# Mutating a nanobody against a bacterial rubrerythrin domain

The target is a bacterial rubrerythrin diiron-binding domain-containing protein.

Target sequence: MSDSAIMALEQAIKFESDGRDFYLRAAERVTNPMAKAVFTKLAEDEKSHISRVREIYEELKDNAGWPSEMKMVAAASGVMDVFERETMTLSLSPDASAKEALEEAAKMEREGVAFYRLRANQATCDAEREFFNRLVDEEVDHLAAIEKALK

Starting nanobody, numbered sequentially along the chain: EVQLVESGGGLVQPGGSLTLSCAASGFTISDYVLAWYRQAPGKKRELVAGITEEGLTAYMDSVKGRFTISRDNAKNSVYLQMNSLRAEDTAVYYCAAFDPLTTDYLEGPGYWGQGTLVTVSS

Every structure and outcome here is a computed prediction, and none rests on measured binding.

## 1. Gly50, Glu53 and Thr57

Problem: What happens when the nanobody's CDR2 takes three mutations, Gly50 to Met, Glu53 to Asp and Thr57 to Glu?

Solution: Predicted binding is far weaker, so the start remains the working design. Originally Glu53 rests against target Arg110, while Gly50 grazes target Leu118 and Thr57 grazes Gln11 and Arg119. The mutant has no reliable placement on the target, and no one mutation can be blamed.

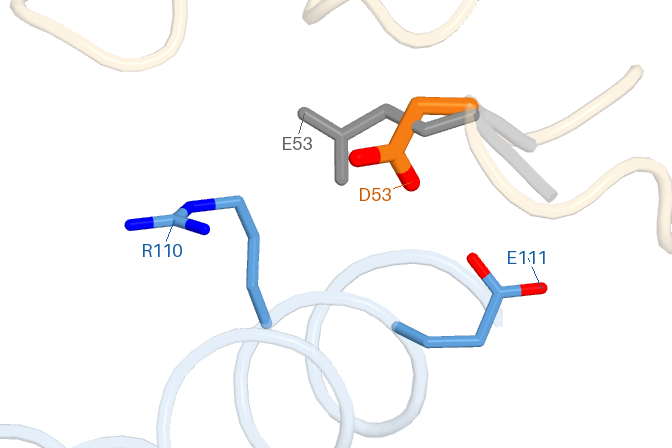
Glu53 to Asp, overlaid on the earlier pose, with the old side chain gray, the new one orange and target Arg110 and Glu111 blue. The close-ups each come from a single predicted structure, whose polar contacts are dashed; only those that persist from model to model count as bonds in the text.

## 2. Thr52

Problem: How does Thr52 to Leu, in CDR2, fare?

Solution: It is expected to reduce affinity sharply. Thr52 hydrogen-bonds to target Glu111 and nestles against both it and Ala114. Leucine is larger and has no hydroxyl, which may explain why the mutant finds no convincing pose.

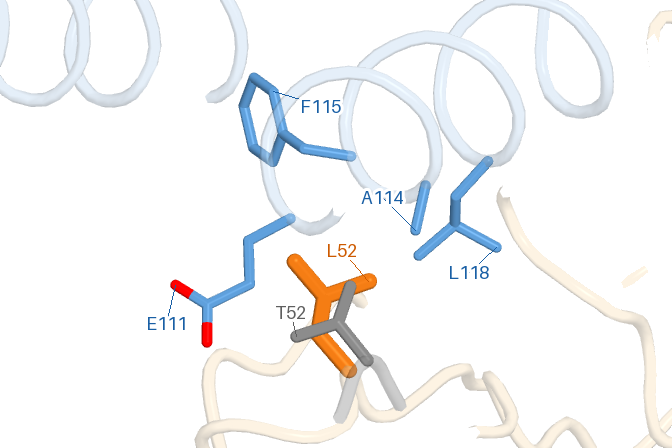
Thr52 to Leu beside target Glu111, Ala114, Phe115 and Leu118.

## 3. Val33

Problem: What does one extra carbon do in CDR1, with Val33 to Leu?

Solution: The mutant is a poorer predicted binder. Val33 lies against target Ala114 and Leu118, a hydrophobic patch on a helix. Leucine is hydrophobic too, so its shape is the likely difficulty, although its own contacts are uncertain.

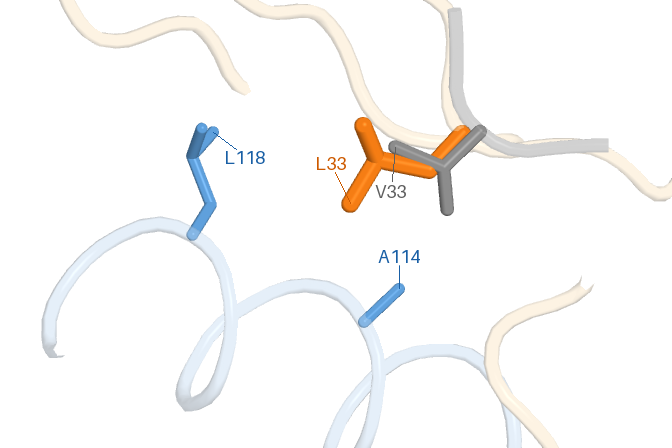
Val33 to Leu with target Ala114 and Leu118.

## 4. Pro100

Problem: How does CDR3 respond to Pro100 to Thr?

Solution: The mutation is predicted to be very harmful. Pro100 sits on target Ala114, and its backbone hydrogen-bonds to target Arg117. The mutant has no dependable pose. Proline restricts the backbone, so threonine may loosen the loop, or simply fit this surface less well.

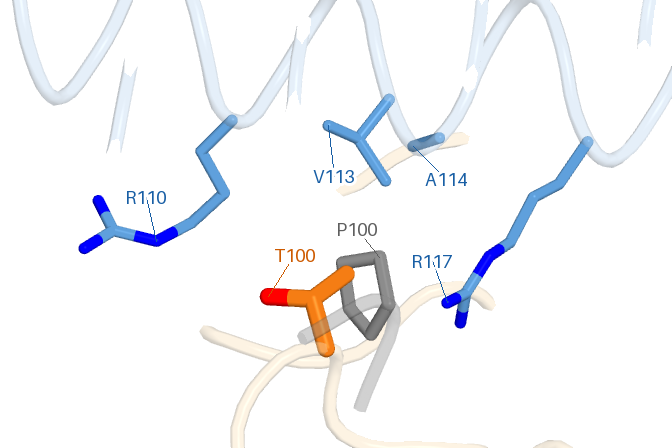
Pro100 to Thr, overlaid on the earlier pose, near target Ala114 and Arg117.

## 5. Val33

Problem: What if CDR1 carries an aromatic ring, through Val33 to Phe?

Solution: The mutant is far inferior by the score and cannot be placed with confidence. The loss exceeds that with leucine, suggesting that the space valine occupies against target Ala114 and Leu118 has little room for more bulk.

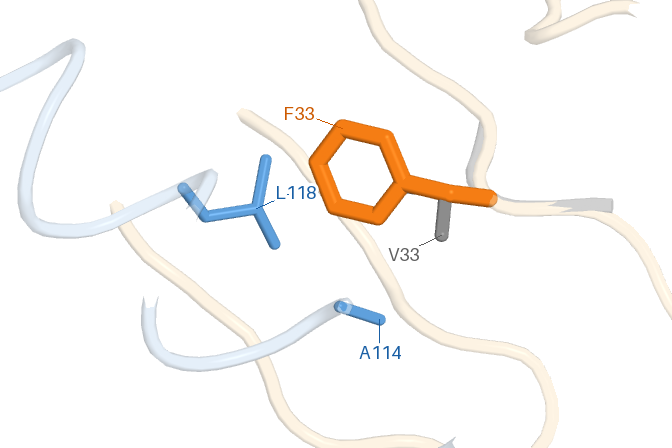
Val33 to Phe, overlaid on the earlier pose, with target Ala114 and Leu118.

## 6. Tyr59, Pro100 and Leu101

Problem: What follows from Tyr59 to Trp in CDR2, with Pro100 to Leu and Leu101 to Asp in CDR3?

Solution: Predicted binding is much weaker, with no trustworthy pose. Tyr59 only brushes target Gln122, whereas Leu101 leans on target Arg110, Val113 and Leu143. Putting a charge on that partly hydrophobic surface could be costly, as could losing proline again, but the effects cannot be separated.

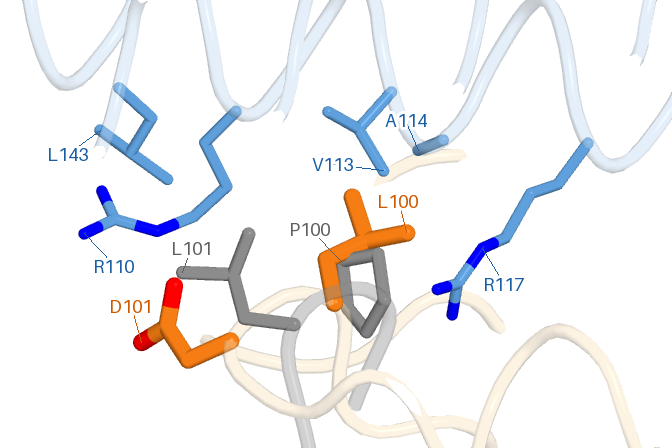
Pro100 to Leu and Leu101 to Asp, overlaid on the earlier pose, near target Arg110, Val113, Ala114 and Leu143.

## 7. Gly50

Problem: What does Gly50 to Arg do in CDR2?

Solution: It is expected to reduce affinity greatly, and the binding geometry becomes uncertain. Gly50 skims target Leu118 even without a side chain. Arginine probably has too little room there, and it would bring positive charge toward target Arg117 and Arg119.

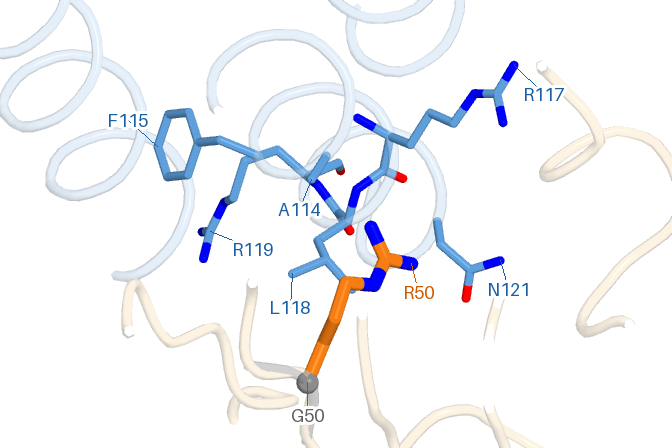
Gly50 to Arg, overlaid on the earlier pose, among target Phe115, Arg117, Leu118 and Arg119.

## 8. Phe98

Problem: What is the effect of adding a hydroxyl in CDR3, with Phe98 to Tyr?

Solution: The mutant is a far poorer predicted binder, lacking a reliable pose. Phe98 makes only glancing contact with target Leu118, so the contacts do not explain a loss this large.

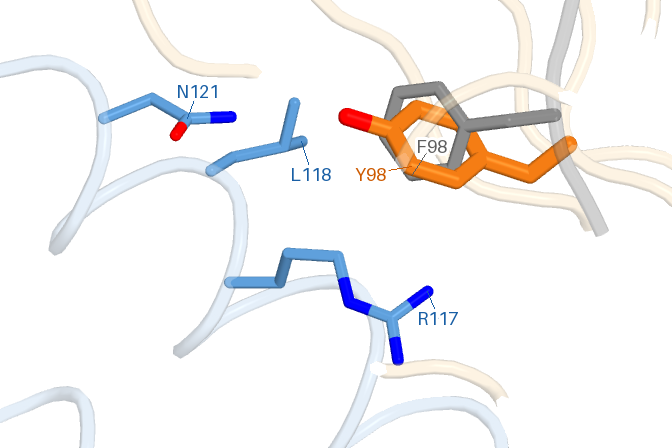
Phe98 to Tyr near target Arg117, Leu118 and Asn121.

## 9. Val33

Problem: How does a charge fare in CDR1, with Val33 to Lys?

Solution: It is predicted to be very harmful, and no clear pose emerges. Target Ala114 and Leu118, valine's partners, offer nothing to balance a charge. Leucine, phenylalanine and lysine are all longer than valine, so this position appears to favor a compact hydrophobic residue.

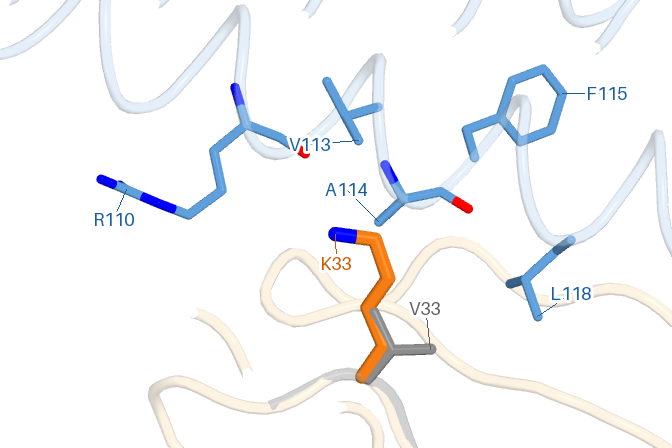
Val33 to Lys, overlaid on the earlier pose, near target Arg110, Ala114 and Leu118.

## 10. Ala58

Problem: What is the effect of adding a hydroxyl in CDR2, with Ala58 to Ser?

Solution: Predicted binding is stronger, and this mutant becomes the working design. Alanine rests against target Leu118 and Arg119. Serine keeps the Leu118 contact and hydrogen-bonds to target Arg119 and Gln122, so the gain plausibly comes from new bonds at little cost in size.

Elsewhere, binder Asp61 settles against target Ser4, while binder Thr52 and Leu56 lose their packing against target Glu111. Binder Glu54 gives up its salt bridge to target Lys107 and now sits near the like charge of Glu111.

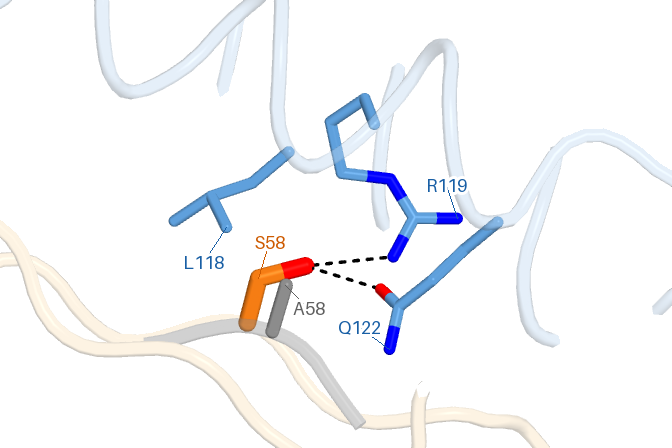
Ala58 to Ser with target Leu118, Arg119 and Gln122.

## 11. Ser58, Leu101 and Thr103

Problem: What comes of Ser58 to Gln in CDR2, plus Leu101 to Tyr and Thr103 to Gln in CDR3?

Solution: The mutant is far inferior by the score. Beforehand, Ser58 makes its hydrogen bonds, Leu101 meets target Val113 and Leu143, and Thr103 lightly touches target Arg117. All three replacements are larger, so crowding is plausible, but no dependable pose shows where.

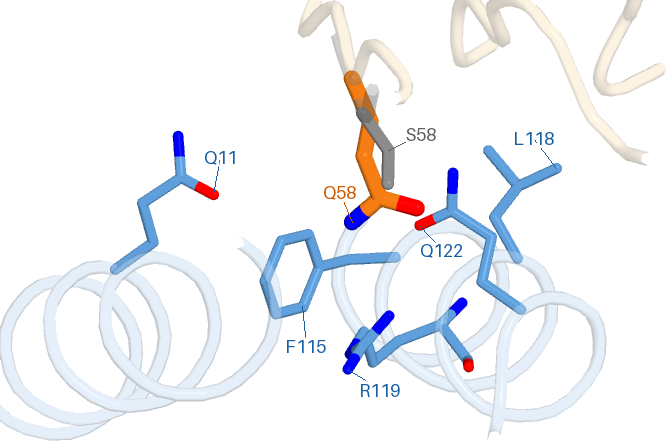
Ser58 to Gln among target Gln11, Phe115, Leu118, Arg119 and Gln122.

## 12. Ser58, Pro100 and Tyr105

Problem: How does Ser58 to Ala in CDR2 combine with Pro100 to Ser and Tyr105 to Phe in CDR3?

Solution: The combination is expected to reduce affinity greatly. Ala58 still touches target Leu118 but loses serine's hydrogen bonds. Ser100 retains proline's contacts, and Phe105 keeps tyrosine's contact with target Arg117 while adding Leu118. Undoing Ser58 and removing proline are reasonable suspects, given the earlier single mutations, though neither is isolated here.

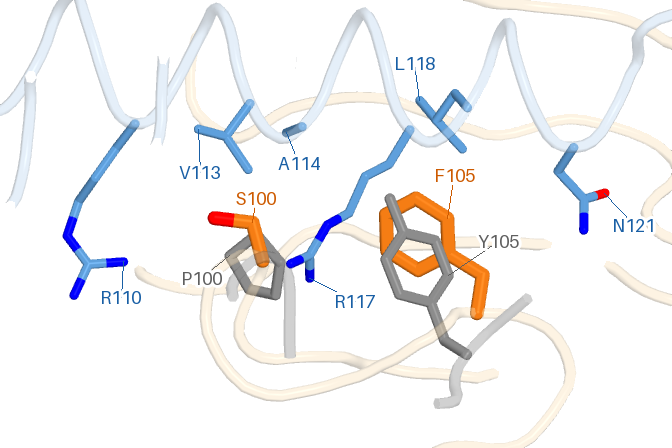
Tyr105 to Phe and Pro100 to Ser near target Ala114, Arg117 and Leu118.

## 13. Ser58

Problem: What does an acidic side chain do in CDR2, with Ser58 to Asp?

Solution: Predicted binding is far weaker, and the pose is unresolved. Serine's partner on the target, Arg119, might seem to invite a salt bridge. However, aspartate is larger, cannot donate a hydrogen bond as a hydroxyl does, and may bury its charge against target Leu118.

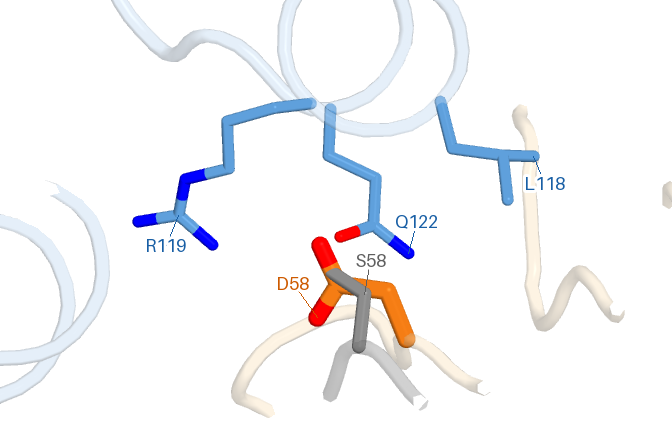
Ser58 to Asp with target Leu118, Arg119 and Gln122.

## 14. Glu54

Problem: What does a charge reversal do in CDR2, with Glu54 to Arg?

Solution: It is expected to enhance affinity, and Arg54 joins Ser58 in the working design. Glu54 holds a negative charge near target Glu111. Arginine preserves the packing and backbone hydrogen bond to that residue and adds a salt bridge to target Glu104, so it probably suits this acidic patch better.

Binder Thr52 and Leu56 also regain their packing against Glu111, and the backbone of binder Thr57 bonds to target Gln11.

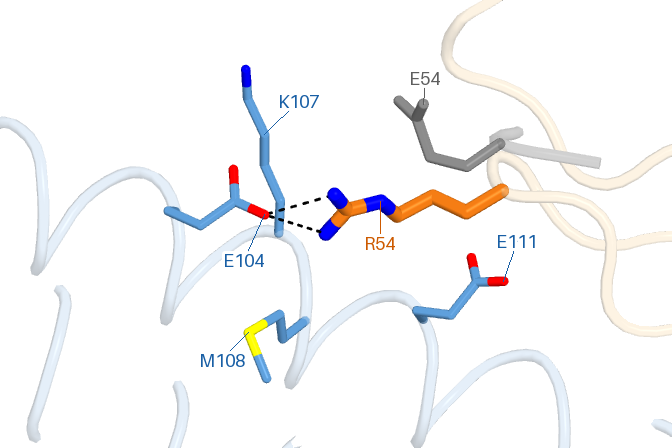
Glu54 to Arg beside target Glu104, Lys107, Met108 and Glu111.

## 15. Glu53, Ser58 and Leu106

Problem: What results from Glu53 to Leu and Ser58 to Thr in CDR2, with Leu106 to Ile in CDR3?

Solution: The mutant is a much poorer predicted binder and is set aside. Leu53 keeps a backbone bond to target Glu111 but loses the packing and salt bridge that Glu53 now makes with target Arg110. Thr58 holds on to target Leu118 and Gln122 but drops the bond to Arg119. Ile106 lacks steady contact, where leucine grazes target Asn121.

Backbone bonds also vanish between binder Asp31 and target Arg110, and between framework Leu47 and Val48 and target Gln122. Threonine's extra methyl may disturb the Gln122 region, but any of the mutations could contribute.

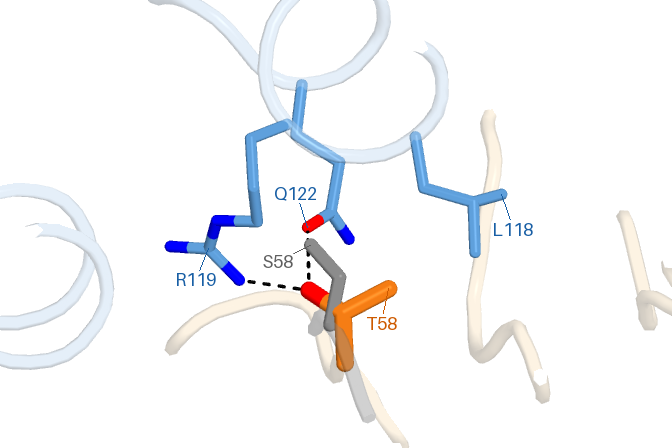
Ser58 to Thr with target Leu118, Arg119 and Gln122.

## 16. Glu53, Leu101 and Tyr105

Problem: What results from Glu53 to Val in CDR2, with Leu101 to Ala and Tyr105 to Phe in CDR3?

Solution: The mutant is superior by the score and becomes the working design. Val53 forfeits the salt bridge to target Arg110 but removes a like charge beside target Glu111. Ala101 exchanges packing against target Val113 and Leu143 for a backbone bond to Arg110. Phe105 stays on target Arg117 and meets Ala114 instead of Asn121.

Binder Leu56, Asp61 and Thr103 gain contacts with target Gln11, Thr124 and Val113, respectively. Binder Asp31 and Asp99 lose their links to Arg110, and binder Tyr59 its bond to target Ser4. Less repulsion and rearranged packing may outweigh these losses, but no mutation earns individual credit.

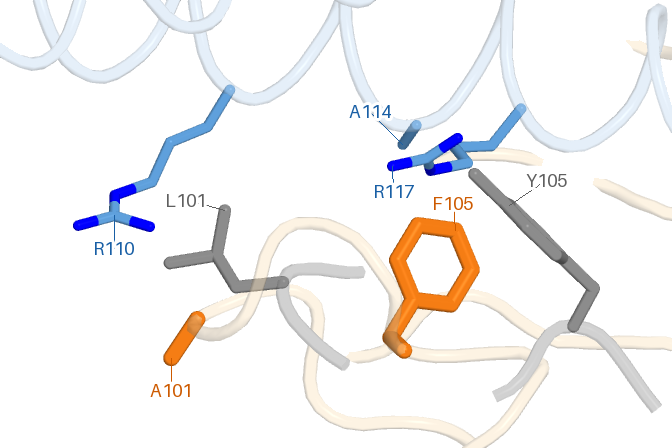
Tyr105 to Phe and Leu101 to Ala, with the old binder overlaid on the new pose, near target Arg110, Ala114 and Arg117.

## What the predictions favor

The best design overall carries Glu53 to Val, Glu54 to Arg, Ala58 to Ser, Leu101 to Ala and Tyr105 to Phe. It is a far better predicted binder than the start, with a confidently modelled interface.

Final sequence: EVQLVESGGGLVQPGGSLTLSCAASGFTISDYVLAWYRQAPGKKRELVAGITVRGLTSYMDSVKGRFTISRDNAKNSVYLQMNSLRAEDTAVYYCAAFDPATTDFLEGPGYWGQGTLVTVSS

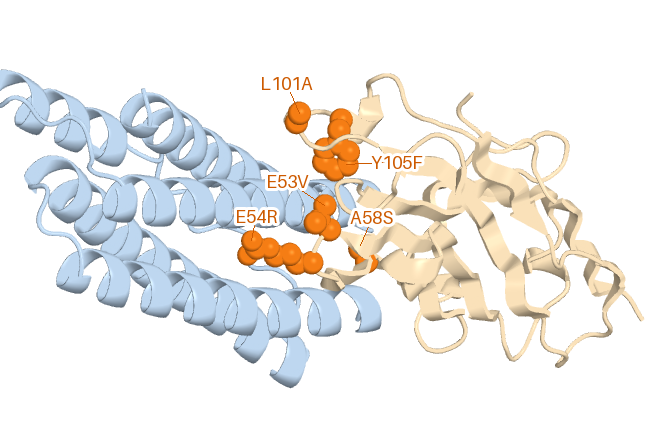
The whole final complex, with the target pale blue, the binder pale orange and side chains that differ from the start as orange spheres.

The interface centers on the target helix running through Glu104 to Gln122. At its acidic end, the predictions favor a positive side chain at binder position 54 and a small hydroxyl-bearing one at 52, with binder Leu56 covering target Phe15 and Phe115. Around target Leu118 they favor compact binder residues: hydrophobic Val33, Gly50 and hydrogen-bonding Ser58.

In CDR3, they favor keeping Phe98 and Pro100, and an aromatic ring at 105 lies against target Arg117. Val53, Ala101 and Phe105 are supported only as a set. Framework Leu47, Val48, Asp61 and Lys64 also contact the target, though their preferences are untested.

The predictions argue against longer or charged side chains at binder positions 33, 50 and 58, against leucine at 52, and against replacing Pro100.